Variants of an antibody Fv designed against barley Barwin

The target is Barwin from Hordeum vulgare: QQANDVRATYHYYRPAQNNWDLGAPAVSAYCATWDASKPLSWRSKYGWTAFCGPAGPRGQAACGKCLRVTNPATGAQITARIVDQCANGGLDLDWDTVFTKIDTNGIGYQQGHLNVNYQFVDCRD

The starting Fv is: VH: QVQLVQSGAEVKKPGASVKVSCKASGYQFTDSFIHWVRQAPGQGLEWMGYIYIATRYIKYNEKFKGKATMTSDTSASTAYMELSSLRSDDTAVYYCARMVRHEGRTSHYWGQGTTVTVSS VL: DIVMTQSPSTLSASVGDRVTITCKASQSISKKLAWYQQKPGKAPKLLISDATTLQSGVPSRFSGSGSGTEFTLTISSLQPDDFATYFCQQDDKFPYTFGQGTKLEIK

The starting design covers a site made largely of loops and helices. Its heavy chain (HC) meets target Y10, Y12 and R14, the helical residues W95 and T100, and much of the stretch from D103 to G112, while its light chain (LC) reaches target I107 and Q110. Binder residues always carry HC or LC, and unprefixed residues belong to the target. Numbering is sequential along each chain and follows no antibody scheme.

Every structure and binding outcome here is computed, and none comes from experiment. Each mutant is built on and compared with the reference, the best design up to that point.

The first mutant carries HC Q28T, which shortens a CDR-H1 glutamine lying against R14. Predicted binding is essentially unchanged, and the starting design remains the reference. The threonine only grazes R14, suggesting that this contact contributes little.

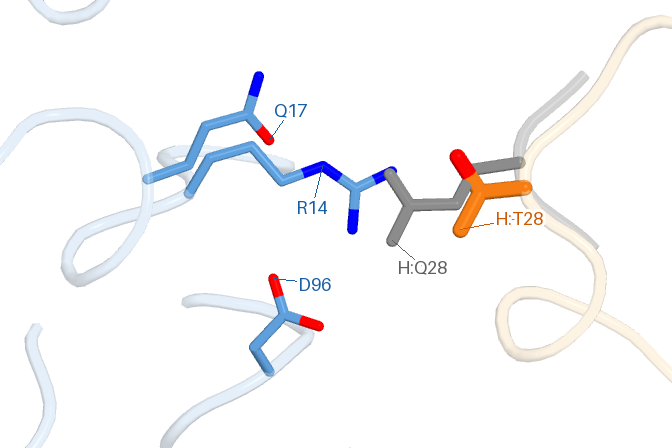
HC Q28T is shown near target R14, Q17 and D96, with the old side chain in gray, the new one in orange and target residues in blue. The close-ups each come from a single predicted structure, whose polar contacts are dashed; the description keeps to bonds found in a majority of the models.

HC Y50L replaces a CDR-H2 tyrosine that hydrogen-bonds to the backbone of N105. The mutant ranks far worse and is dropped. It cannot be placed reliably on the target, so its contacts are unknown. Leucine lacks both the hydroxyl and the flat ring, but the result does not distinguish the lost bond from a poor fit of leucine itself.

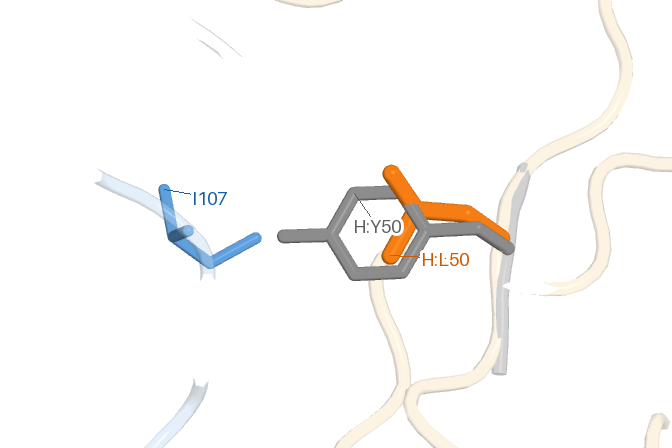
HC Y50L is shown with target I107, the old binder superimposed on the new pose.

The next mutant combines HC H35N, HC M99V and HC R101Y. In the reference, HC H35 and HC M99 brush Q110 and Y109 respectively, while HC R101 hydrogen-bonds to the Q110 backbone and lies along Q111 and G112. The combination is predicted to be severely damaging and is not kept. No dependable complex emerges. Loss of the arginine is a plausible cause, although the other swaps could disturb the packing beneath the loops.

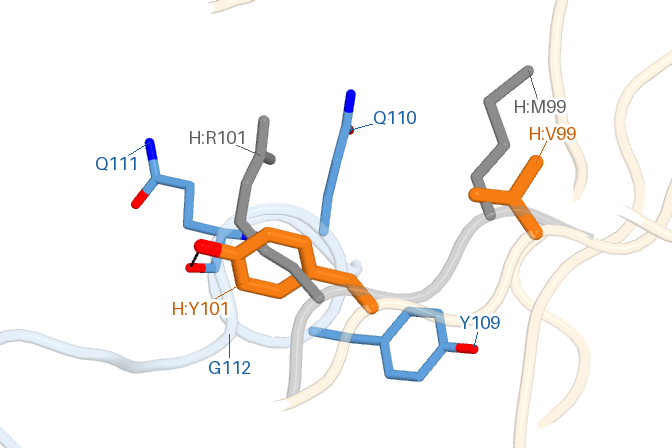
HC R101Y and HC M99V are shown with target Y109, Q110, Q111 and G112.

HC D31Q, HC H102W and LC Y96Q are made together. HC D31 forms a salt bridge with R14 and contacts Y12, HC H102 hydrogen-bonds to the Y10 backbone and rests against Y10 and Y12, and LC Y96 touches Q110. Predicted binding is greatly reduced, and the reference stands. The mutant's pose is uncertain. Glutamine gives up the charge that pairs with R14 and tryptophan may crowd the target tyrosines, but neither effect is isolated.

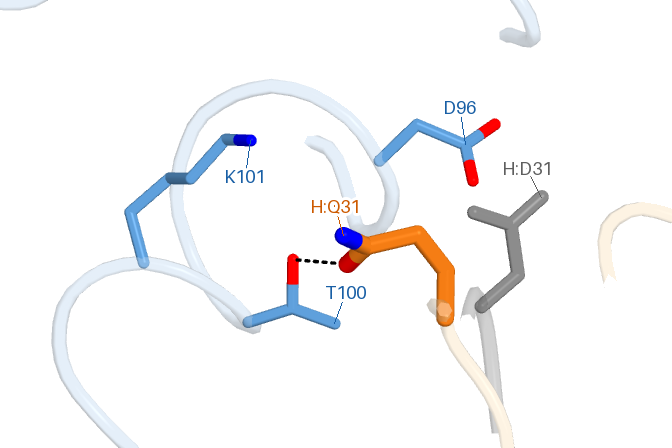
HC D31Q is shown with target D96, T100 and K101, the old binder superimposed on the new pose.

Another mutant joins HC V100E, HC H102F and LC D91L. Besides the histidine at Y10 and Y12, it alters a valine that skims Y10 and Y109 and an aspartate that skims Q110. It ranks far worse and is discarded. The model settles on no clear binding mode. Phenylalanine cannot make the histidine's side-chain hydrogen bond, and a glutamate may be costly to bury beside aromatic rings.

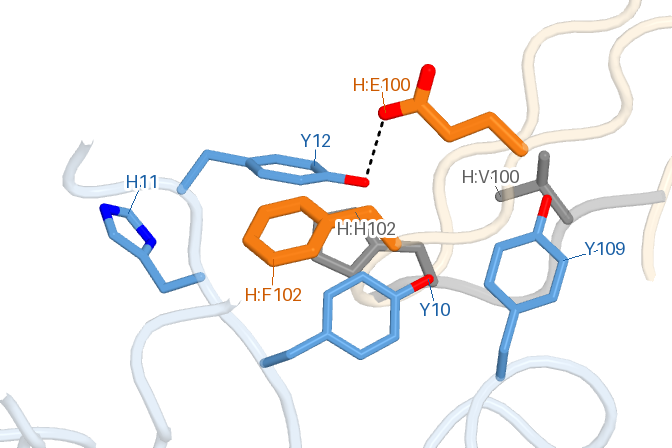
HC H102F and HC V100E are shown with target Y10, H11, Y12 and Y109.

HC D31L, HC Y52L and HC Y57R change the salt-bridge partner of R14 and two CDR-H2 tyrosines. HC Y52 sits among W95, D103, T104, N105 and G106 and hydrogen-bonds to D103, while HC Y57 covers T104 and N105. These swaps are expected to reduce affinity sharply and are not carried forward. Without a reliable pose the cause is open, though removing both the salt bridge and a well-enclosed tyrosine is a likely one.

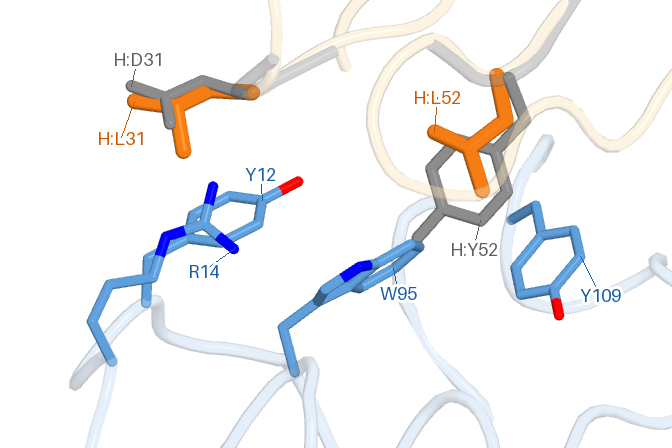
HC Y52L and HC D31L are shown with target Y12, R14, W95 and Y109, the old binder superimposed on the new pose.

HC Y50T, HC Y57L and LC Y96H replace the tyrosines that contact, respectively, the N105 backbone, T104 and N105, and Q110. The mutant ranks better and becomes the reference. HC T50 makes no stable target contact and HC L57 keeps only N105, but LC H96 now hydrogen-bonds to Q110, and the backbone of LC D92 bonds to Q111. Polar pairing with these glutamines may outweigh the losses, although no single swap can be credited. The hydrogen bond from HC Y50 is evidently dispensable in this setting, so its loss alone is unlikely to explain the HC Y50L result.

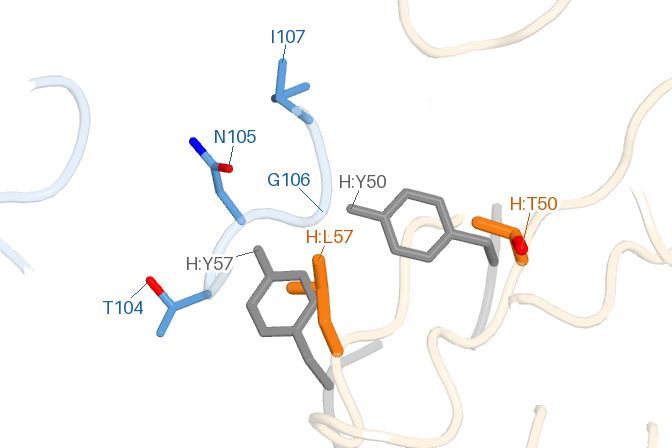
HC Y57L and HC Y50T are shown with target T104, N105, G106 and I107.

The following mutant carries HC F33L, HC A54P and HC L57F. Beforehand, HC F33 lies against G106 and Y109, HC A54 against T100, and HC L57 against N105. Predicted binding is greatly improved, and all three swaps enter the reference. HC L33 retains Y109, HC P54 reaches W95 as well as T100, and HC F57 stays on N105. New hydrogen bonds join HC S32 to Y109 and HC T55 to the T104 backbone. Proline may stiffen CDR-H2 in a suitable shape, and phenylalanine offers the asparagine a broad, flat face, but their contributions cannot be separated.

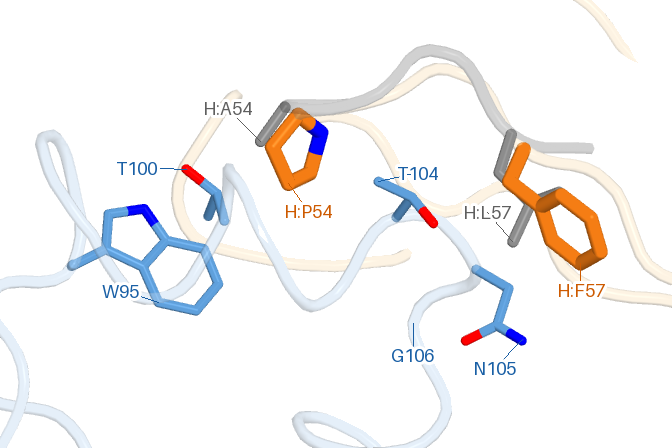
HC A54P and HC L57F are shown with target W95, T100, T104, N105 and G106.

HC Y52H, HC T55N and HC H102Y each alter a hydrogen-bonding residue, whose partners are D103, the T104 backbone and the Y10 backbone respectively. Together they are predicted to be highly damaging, and the reference is retained. The complex is too uncertain to interpret. All the new side chains can form hydrogen bonds, which suggests that reach and geometry matter at one or more of these positions.

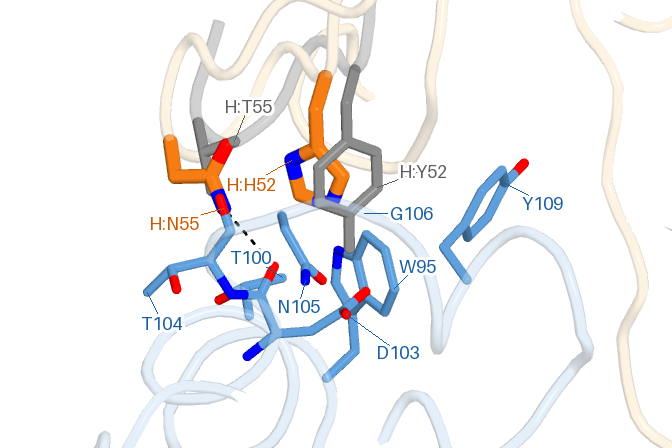
HC Y52H and HC T55N are shown with target residues including W95, D103, T104 and Y109.

HC Y52V is combined with LC K32T and LC D91S. The tyrosine bonds to D103 and sits among W95, N105, G106 and Y109, while LC K32 bonds to Q111 and the LC D91 backbone to Q110. This mutant ranks far worse and is set aside. It yields no trustworthy pose. Valine is probably too short to fill the tyrosine's place and cannot bond to D103, though the LC swaps may share responsibility.

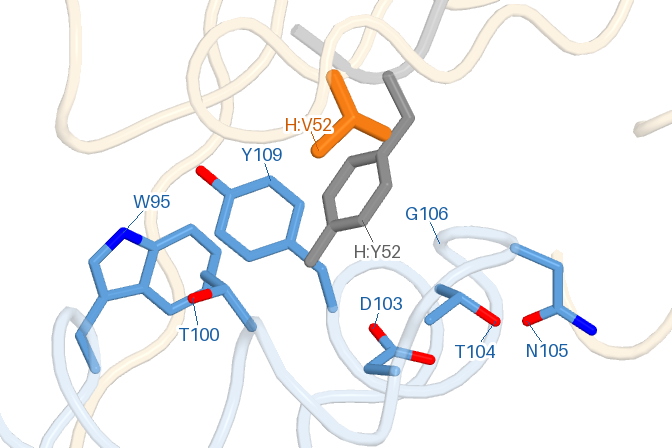
HC Y52V is shown with target residues including W95, D103, N105, G106 and Y109.

HC T50Y returns tyrosine to a position where threonine has no lasting contact with the target. The swap is expected to enhance affinity, and this mutant becomes the reference. The tyrosine again bonds to the N105 backbone and also lies against Q110, while a few contacts elsewhere, including that of HC P54 with W95, lapse. As a single swap, it shows that the predictions prefer tyrosine here, probably because it spans a gap that threonine cannot. The earlier mutant containing HC Y50T may therefore have advanced despite that swap.

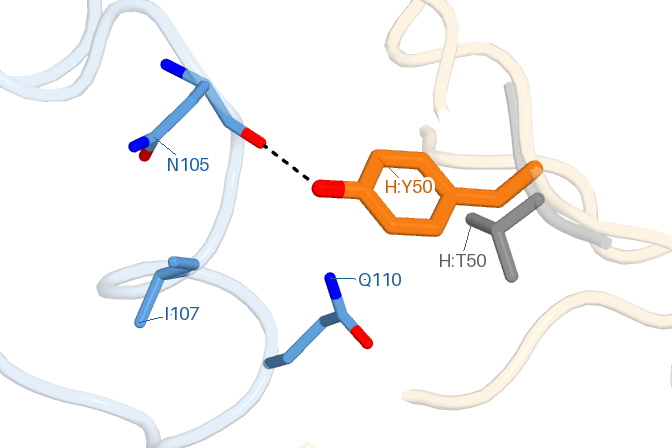
HC T50Y is shown with target N105, I107 and Q110.

HC L33T puts a smaller, polar residue in place of a leucine touching G106, Y109 and Q110. It is predicted to be tolerated, with no clear gain, so the reference keeps leucine. Threonine holds only Y109, but contacts appear elsewhere, including HC P54 with W95 and HC R101 with G112. These may compensate, or contact with Y109 may be all the position needs.

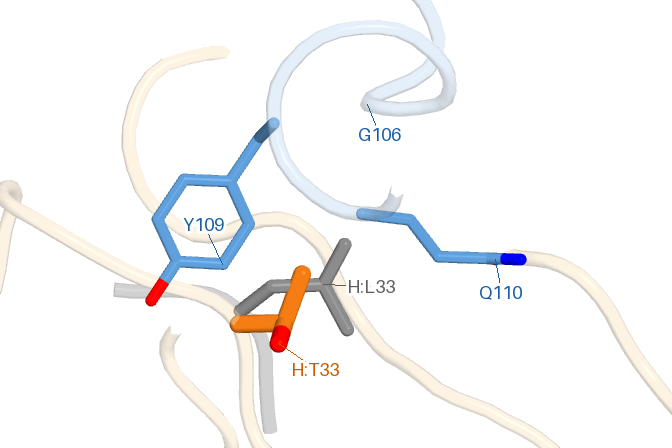
HC L33T is shown with target G106, Y109 and Q110.

HC P54H, HC R98M and LC K32Q change the proline on T100, an arginine at the edge of Y109 and the lysine bonded to Q111. Predicted binding is reduced, and the swaps are not adopted. HC H54 still touches T100 and LC Q32 still bonds to Q111, while HC M98 has no stable contact. Despite new hydrogen bonds from HC Y27 and HC Q28, the HC T30 backbone loses its bond to W95 and HC Y52 its packing against D103. A less rigid CDR-H2 is one possible reason, but the contacts give no clear answer.

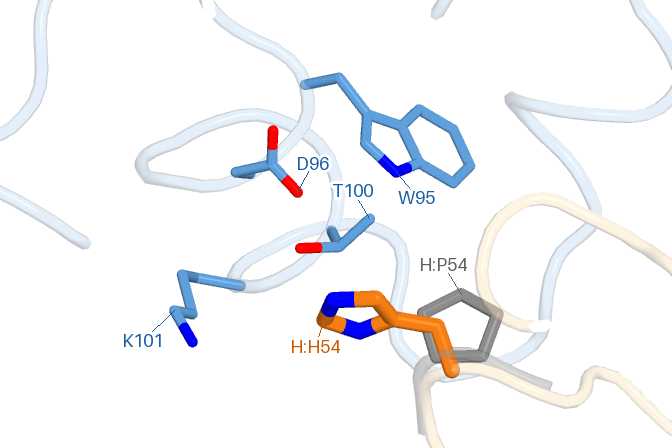
HC P54H is shown with target W95, D96, T100 and K101.

HC Q28T next appears with HC H102N and HC S107R. The glutamine is now only in glancing contact with R14, Q17 and D96, the serine has no regular target partner, and the histidine still engages Y10 and Y12. The mutant ranks worse, leaving the reference in place. HC N102 touches Y10 but loses both Y12 and the bond to the Y10 backbone, and HC R107 finds no partner. Since HC Q28T alone is neutral in the starting design, the histidine swap is the likeliest cause.

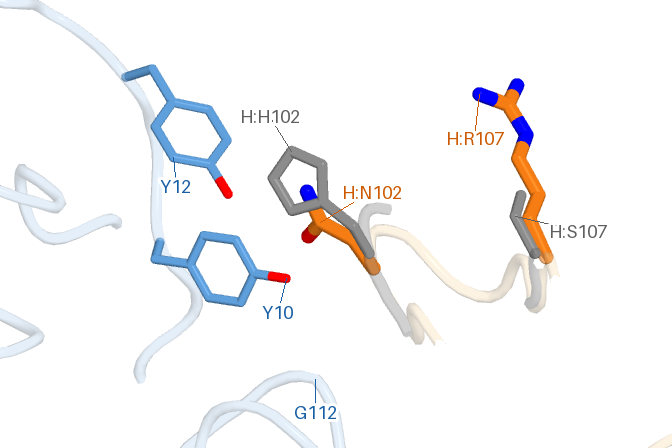
HC H102N and HC S107R are shown with target Y10, Y12 and G112.

HC D31M, HC T55Q and HC R101Q span the three HC loops. The aspartate contacts Y12, R14 and W95, the threonine holds T104, and the arginine engages Y10, Q110 and Q111. The set is expected to reduce affinity and is not kept. HC M31 lies against W95 and D96 without a salt bridge, HC Q55 bonds to the T100 backbone instead of T104, and HC Q101 retains only Q111. The lost polar interactions probably outweigh any relief from removing a negative charge near D96.

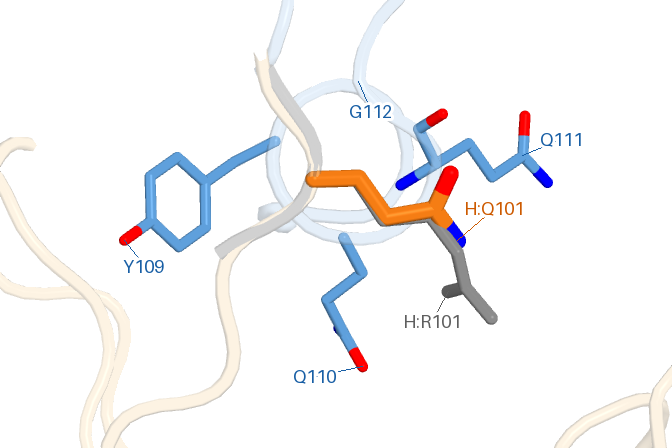
HC R101Q is shown with target Y109, Q110, Q111 and G112.

HC Q28T is also combined with HC E103D and LC H96Y. In the reference, HC Q28 is peripheral, HC E103 has no persistent target contact, and LC H96 only brushes Q110. The mutant ranks about the same, so the reference is unchanged. HC T28 grazes R14, HC D103 remains unengaged, and LC Y96 hydrogen-bonds to Q110. Either histidine or tyrosine thus appears acceptable at LC 96.

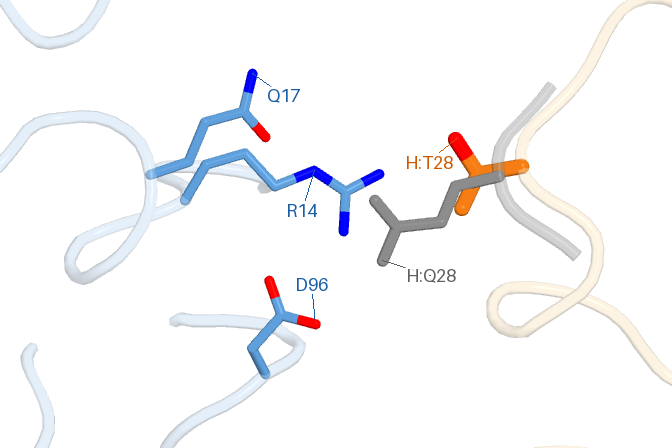
HC Q28T is shown with target R14, Q17 and D96.

The best design overall is the reference produced by HC T50Y. It ranks far better than the start, from which it differs by HC F33L, HC A54P, HC Y57F and LC Y96H, and its interface is predicted with confidence.

Its sequence is: VH: QVQLVQSGAEVKKPGASVKVSCKASGYQFTDSLIHWVRQAPGQGLEWMGYIYIPTRFIKYNEKFKGKATMTSDTSASTAYMELSSLRSDDTAVYYCARMVRHEGRTSHYWGQGTTVTVSS VL: DIVMTQSPSTLSASVGDRVTITCKASQSISKKLAWYQQKPGKAPKLLISDATTLQSGVPSRFSGSGSGTEFTLTISSLQPDDFATYFCQQDDKFPHTFGQGTKLEIK

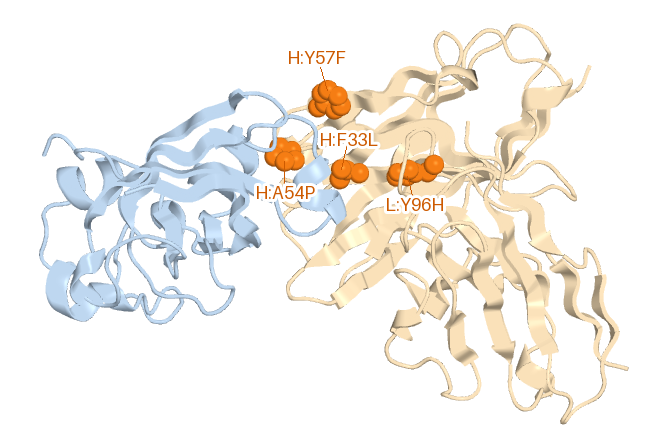
The whole final complex is shown with the target in pale blue, the binder in pale orange and the side chains that differ from the start as orange spheres.

Against Barwin, the predictions favor an aromatic CDR-H2 fitted to the loop from D103 to G106, with HC Y52 bonded to D103 beside W95 and HC Y50 reaching the N105 backbone. HC P54 on T100 and HC F57 on N105 are favored as a group with HC L33, and HC T55 supplies a short polar link to T104. Around this core, the preferred designs keep an acidic HC D31 for R14, HC H102 for Y10 and Y12, and the long HC R101 for Q110 and Q111, with polar LC side chains facing the same glutamines. There is latitude at HC 28 (glutamine or threonine), HC 33 (leucine or threonine) and LC 96 (histidine or tyrosine).

The predictions disfavor leucine at HC 50 and, less severely, threonine. Every mutant replacing HC D31, HC Y52, HC R101 or HC H102 also ranks worse, so these residues are best retained, with the caution that each is changed only alongside other swaps.